# Tuning an antibody against a UBC core domain

Our target is a eukaryotic protein containing a UBC core domain, the fold typical of ubiquitin-conjugating enzymes. The site we are looking at is a largely nonpolar helical surface, bordered by loops that offer polar and acidic groups.

Here is the target: MSACAVKRLAAELRGVERDPPPYITPRPLPSDILKWYFVIRGPKDTPYETGIYMGKLVFPEDYPFKPPAIYMCTPNGRFRTNVKLCLSMSDFHPETWNPVWSVSAVLTGLLSFMVGTEDTFGSIGTSEFEKIKMAKVWPIK

And here is our starting antibody Fv: VH: QVQLQQSGADLVRPGASVKLSCTASGFTISGFGIHWVKQRPEQGLEWIGRINLRVGSIKYAPKFQDKATLTADTSSNTAYLQLSSLTSEDTAVYYCGRIGFFGSWGQGTTLTVSS VL: DIVMTQSQKLMSTSVGDRVSITCKASQIVSFVLAWYQQKPGQSPKPLIYLASRRHTGVPDRFTGSGSGTDFTLTINNVQSDDLADYFCLQDSQWPLTFGAGTKLELK

Predicted complex (target, then binder):
């Protein structure tokens, strides 16, 4: 376990608490600061409105010099669940990683991919209607 | 360190075709959507389309579906915009780039279509 | 297609002023709106994404606001380096569409 990664993420947790990413509430596991969960509240005026979406970040021991892995856990119609997403701020693309990016910046980037038209590895094609349907089902479960 | 280097200015005749190139350094084009945009002084910026090799998806704006063809070559890390049946309306600066969080654009290629 | 309207084509200002550039979408685009800066002979430079988030290296005097259909780019304490064309872009729906631009120049 890297003391550098633990110190950096502890500082980033305080930063996220002061200035959280839009629509997203991240939190570390109490027992392992290298693993974080986040909850996305479906933004207004998107197919995700009313939905609640959970995902996770898995940080390497040499964070911030290497990027985290990013996963979506809740069905959402935009990303495949429980597989690593191929985002340029994730461990699929370490060559484009910027060590100064915070957890808040990474999650804001994920939100940009979610609500925008851009596709990446791990994205799926569903209709707007199917996304709306998924958004309504998940708050019950 | 991230750069998109576009091909140089070109002068072509009406009716011809041209293929403009966009070579990336500092990132792999197969990991991103590569967008193409046309700019004319009086008409502003127009989105032509996007190629995304990772998901095998190419999207075009309706007005460019019969004008533009987007391709890419992962071995040379280069994206291409081919324009066919050129007219004076195709005279413009053409940009390639990434949009959103990772936004970055090439320097542009000036295309002049003249008889 | 969603039409993005920037009602002001040209705005004259002085160094130190506060300027607001507007962009209106013909349909709801939520907050999926970007702002770009373009200087003569240069490619567009990303300023704002997701309506209000600054790209890396963009000074704090640039702020974006709005959602739905009405958006504003505000430049506080205008500097001479800020004199450029400014464009909005919606990325909510295909095809992507730009505003016609607003040129910011010195009085």

Antibody residues carry H: for the heavy chain or L: for the light chain, and target residues have no prefix. Numbering runs sequentially along each chain, without an antibody numbering scheme. Every structure and every effect on binding here comes from computation, and none has been measured.

At the outset, CDR-H3 and CDR-L2 lie against the helix around G109 and S112. H:H35, H:R50 and H:N52 make polar contacts with E118, while L:D91 hydrogen-bonds to T117. In each round we mutate the best design so far, which we call the reference, and compare the variant with it.

## Round 1: H:R54→L / H:G100→T

We begin in the heavy chain. H:R54, in CDR-H2, rests against C86 and F121 and becomes leucine. H:G100, in CDR-H3, only grazes S112 and becomes threonine.

Predicted binding is far weaker, so the starting design stays the reference. The variant has no reliable placement on the target. Losing arginine's reach or crowding the glycine position could each matter, and this pair cannot separate them.

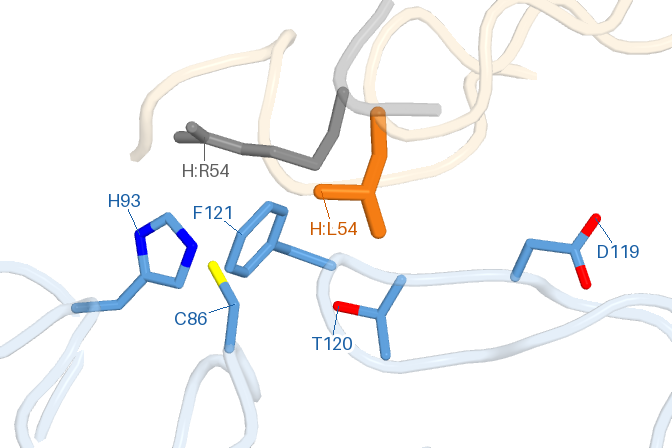
H:R54→L is overlaid on the reference pose near C86 and F121, with the old side chain gray, the new one orange and target residues blue. Only one of the repeated predictions is pictured each time, with dashes for its possible hydrogen bonds; some don't hold up in repeat predictions, and the text doesn't count them.

## Round 2: L:F31→W

In CDR-L1, L:F31 sits in a hydrophobic patch made of Y23, P43, L111 and V115. Tryptophan keeps the position aromatic and enlarges it.

The modelled interaction gets much weaker, and we discard the mutation. The complex is too uncertain to read contacts from, but the patch plausibly lacks room for a rigid double ring.

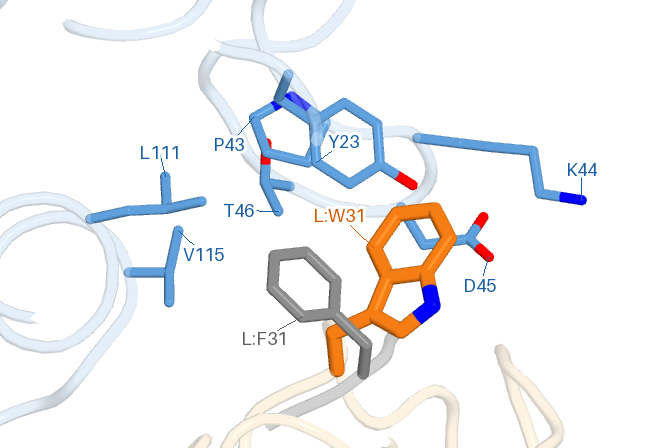
L:F31→W is shown with Y23, P43, L111 and V115.

## Round 3: L:S30→E / L:D91→T

L:S30, in CDR-L1, hydrogen-bonds to the backbone of K44 and touches D45. L:D91, in CDR-L3, hydrogen-bonds to both the backbone and the side chain of T117. They become glutamate and threonine, respectively.

This variant is predicted to bind far more weakly, and the reference stands. With no dependable pose, we can only infer causes: glutamate may be repelled by D45, threonine may disturb the bonds to T117, or both.

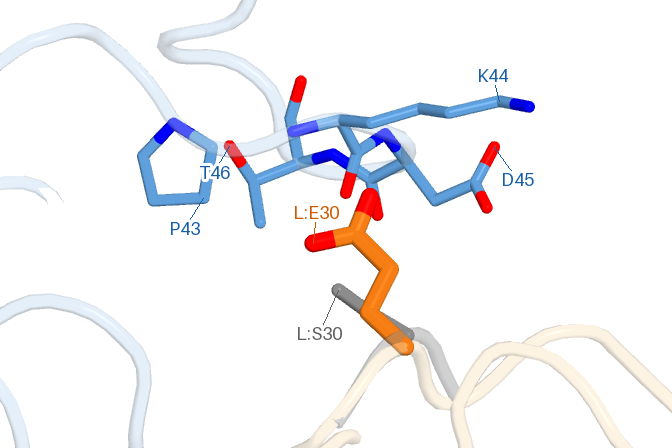
L:S30→E is superimposed on the reference pose beside K44 and D45.

## Round 4: L:R53→I

Now to CDR-L2, where L:R53 leans on P22. Isoleucine replaces its long, charged side chain with a short, branched hydrocarbon.

Predicted binding is weaker, so arginine stays. Where the isoleucine ends up is uncertain. Proline can suit a nonpolar partner, so perhaps it is arginine's length or polar tip that counts here.

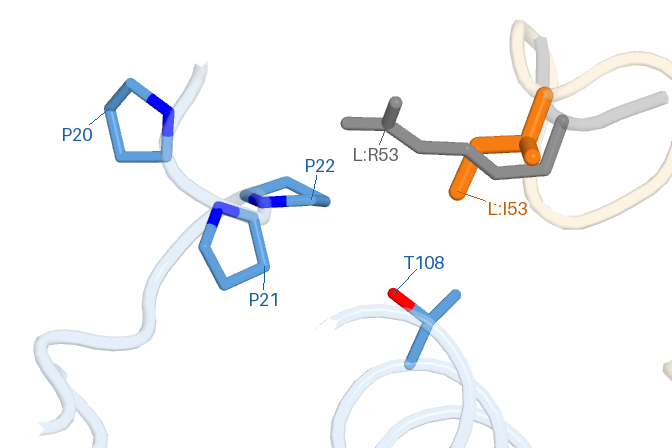
L:R53→I appears with P20, P21, P22 and T108.

## Round 5: H:F102→V / L:L50→T

H:F102, in CDR-H3, contacts S88, M89, W101 and F113, while L:L50, in CDR-L2, covers L111 and S112. Both mutations shorten the side chain, and threonine adds a hydroxyl.

The modelled interaction gets far weaker, and neither mutation is kept. No trustworthy arrangement emerges. Trimming two nonpolar contacts together may loosen the fit against the helix, though we cannot assign the loss to either one.

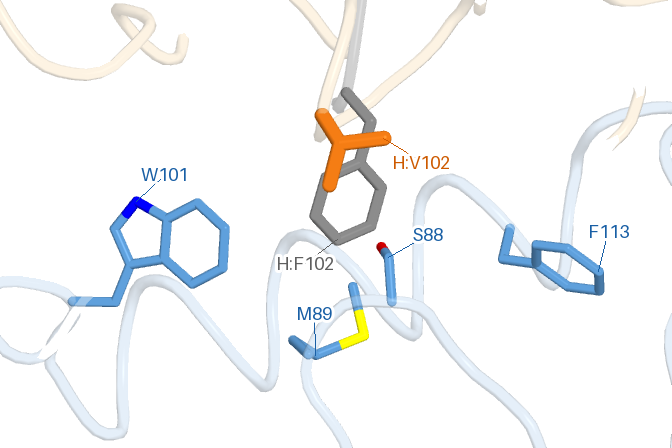
H:F102→V is drawn among S88, M89, W101 and F113.

## Round 6: H:R54→L

Here the leucine mutation comes alone, again replacing the arginine that lies against C86 and F121.

Predicted binding is again much weaker, and we keep the reference. The pose is once more unresolved. This mutation is enough to cause a large loss, so round 1 tells us little about H:G100→T. Leucine may lack the reach or charge suited to this spot near the acidic E118 and D119.

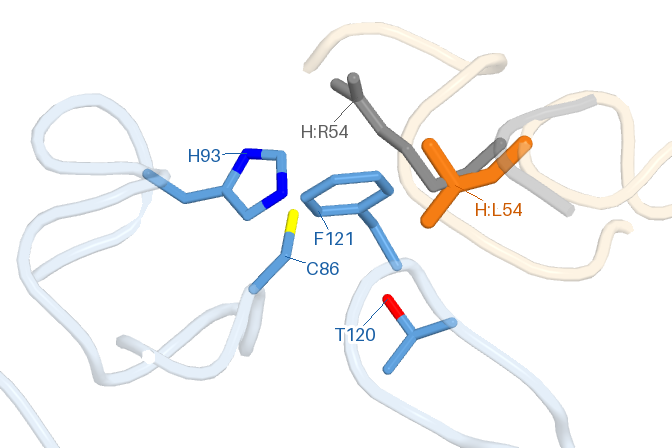
H:R54→L is seen with C86, H93, T120 and F121.

## Round 7: H:F102→E / L:F31→M

Two phenylalanines change together. H:F102, against S88, M89, W101 and F113, becomes glutamate. L:F31, against Y23, P43, L111 and V115, becomes methionine.

The pair is predicted to bind more tightly and becomes our new reference. L:M31 keeps the same partners, whereas H:E102 retains only W101. Elsewhere, H:F32 gains contact with H93, and the framework residue L:Y49 now hydrogen-bonds to T108 and touches S112. Exchanging rigid rings for flexible chains may let the antibody settle differently, but the credit belongs to the pair.

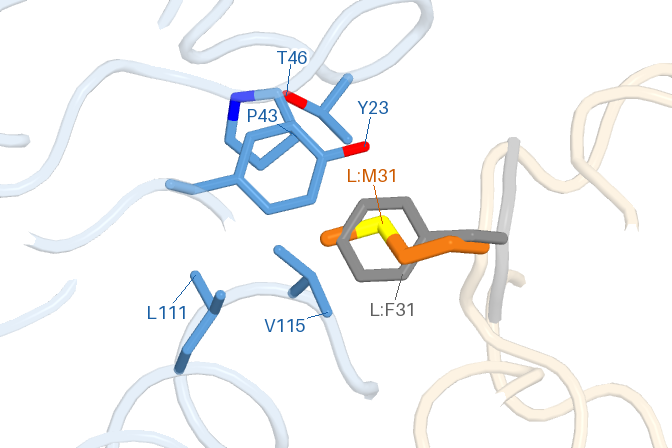
L:F31→M is shown beside Y23, P43, L111 and V115.

## Round 8: H:F27→Y / H:F32→Y

In CDR-H1, H:F27 just brushes E95 and T96, and H:F32 rests on S88, H93 and T96. Each ring receives a hydroxyl.

Predicted binding is essentially unchanged, so we stay with the round 7 design. Yet H:Y27 now lies against E95, and H:Y32 keeps the old contacts while adding hydrogen bonds to H93, E95 and T96. Those bonds may merely repay the cost of taking polar groups out of water.

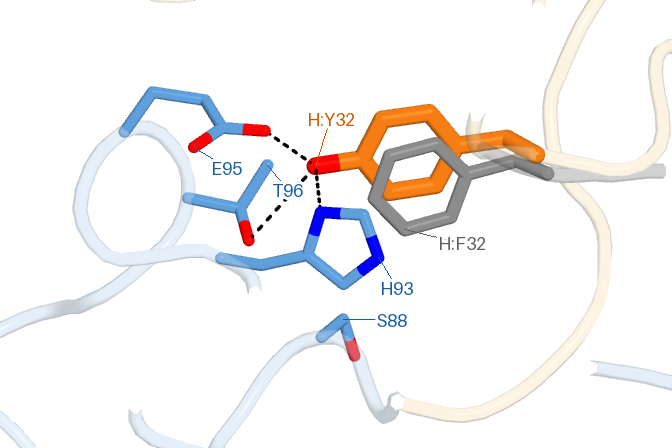
H:F32→Y appears alongside S88, H93, E95 and T96.

## Round 9: H:G100→Q

In the reference, H:G100 makes no consistent contact with the target. Glutamine gives this CDR-H3 position a long, neutral, polar side chain.

The modelled interaction gets stronger, and this variant takes over as the reference. H:Q100 lies against F113, one of the partners H:102 gives up in round 7. Glutamine probably fills space that glycine leaves empty.

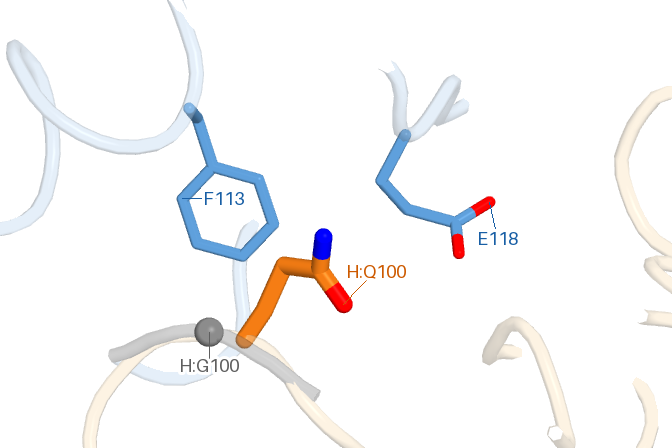
H:G100→Q is drawn with F113 and E118.

## Round 10: H:E102→V

H:E102 touches W101. Valine removes its charge and shortens its reach.

The variant is predicted to bind more weakly, so glutamate remains. H:V102 contacts S88 and no longer W101. Phenylalanine and glutamate both reach that tryptophan, which suggests that length matters more here than being nonpolar.

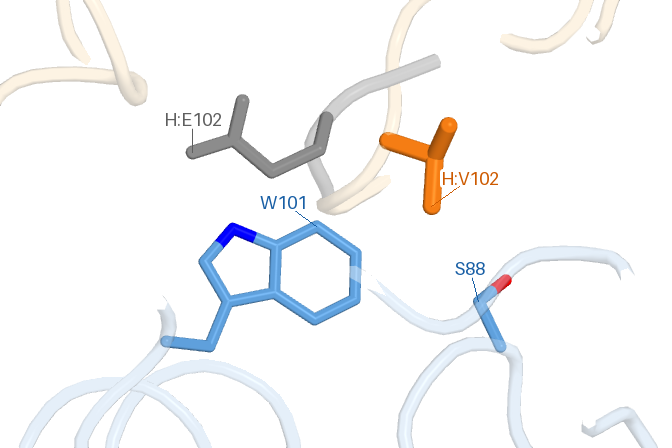
H:E102→V is shown with S88 and W101.

## Round 11: H:F101→I

Next door in CDR-H3, H:F101 sits against M89, W101, A105 and G109. Isoleucine is also hydrophobic, but smaller and branched.

Predicted binding is weaker, and the reference holds. H:I101 keeps M89 and G109 but loses W101 and A105, and L:M31 loses touch with Y23. The broad ring seems to span a surface that isoleucine only partly covers.

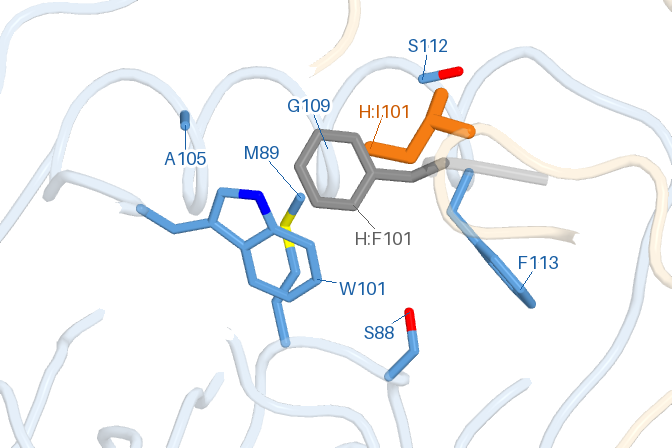
H:F101→I is seen among M89, W101, A105 and G109.

## Round 12: H:G31→K / H:V55→L

H:G31, in CDR-H1, has only a glancing contact with H93 and becomes lysine. H:V55, in CDR-H2, lies against D119 and T120 and becomes leucine.

The modelled interaction gets much weaker, and we drop both mutations. The antibody cannot be placed with confidence, so contacts offer no explanation. Added bulk at either position, or the loss of glycine's backbone freedom, might be responsible.

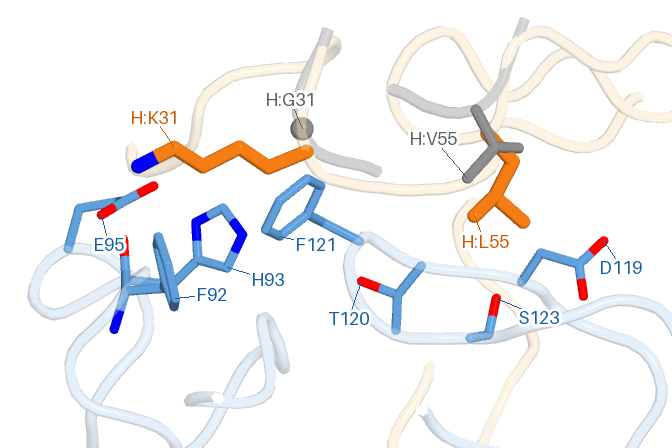
H:V55→L and H:G31→K are overlaid on the reference pose near H93, E95, D119 and T120.

## Round 13: H:R54→W / L:M31→F

H:R54, which now rests on F121, becomes tryptophan. L:M31, against Y23, P43, L111 and V115, returns to phenylalanine.

This pair is predicted to bind more weakly and is not carried forward. Both new residues keep their predecessors' partners. Farther away, L:R53 gains a salt bridge with D19, while L:Y49 loses its hydrogen bond to T108. That hints at a shift in how the antibody sits, which we cannot pin on either mutation.

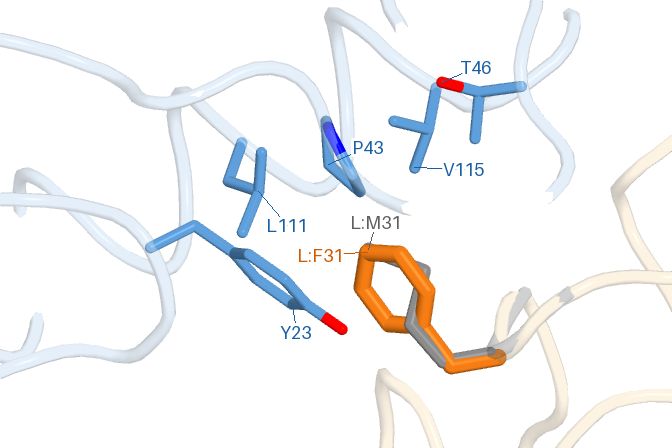
L:M31→F appears with Y23, P43, L111 and V115.

## Round 14: H:F101→V

Valine now replaces H:F101, the ring that contacts M89, W101, A105 and G109.

Predicted binding is far weaker, so phenylalanine stays. Like isoleucine, valine holds on to only M89 and G109. Those shared partners do not explain the larger loss, though the smaller valine probably leaves more space unfilled.

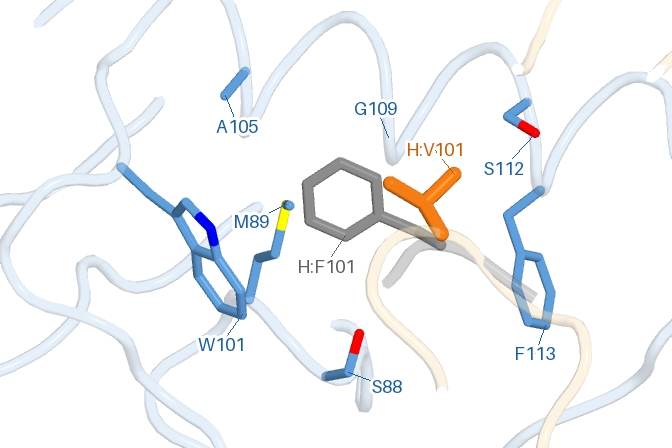
H:F101→V is drawn beside M89, W101, A105 and G109.

## The final design: H:G100→Q / H:F102→E / L:F31→M

Our best design overall is the reference from round 9: VH: QVQLQQSGADLVRPGASVKLSCTASGFTISGFGIHWVKQRPEQGLEWIGRINLRVGSIKYAPKFQDKATLTADTSSNTAYLQLSSLTSEDTAVYYCGRIQFEGSWGQGTTLTVSS VL: DIVMTQSQKLMSTSVGDRVSITCKASQIVSMVLAWYQQKPGQSPKPLIYLASRRHTGVPDRFTGSGSGTDFTLTINNVQSDDLADYFCLQDSQWPLTFGAGTKLELK

It is predicted to bind far more tightly than the starting antibody, although confidence in its modelled interface is only moderate.

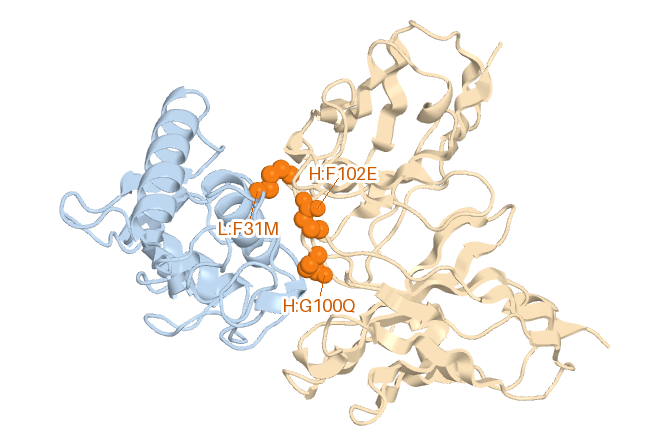
The whole final complex shows the target in pale blue and the antibody in pale orange, with side chains that differ from the start as orange spheres.

So what does this target want? At the centre, the predictions favor a broad aromatic ring at H:101, glutamine at H:100 to meet F113, and a side chain at H:102 long enough to reach W101, such as glutamate. Alongside that glutamate, they favor flexible methionine at L:31, in the patch around L111 and V115.

Around the edge, they favor keeping the arginines at H:54 and L:53. The final model also retains L:L50 against the helix, hydrogen bonds from L:S30, L:Y49 and L:D91, and the heavy-chain polar network around E118, though none of these is tested alone.

The predictions argue against smaller branched residues at H:101, valine at H:102, tryptophan at L:31, and aliphatic replacements for those two arginines. And they show no clear reward for extra hydrogen bonds from CDR-H1.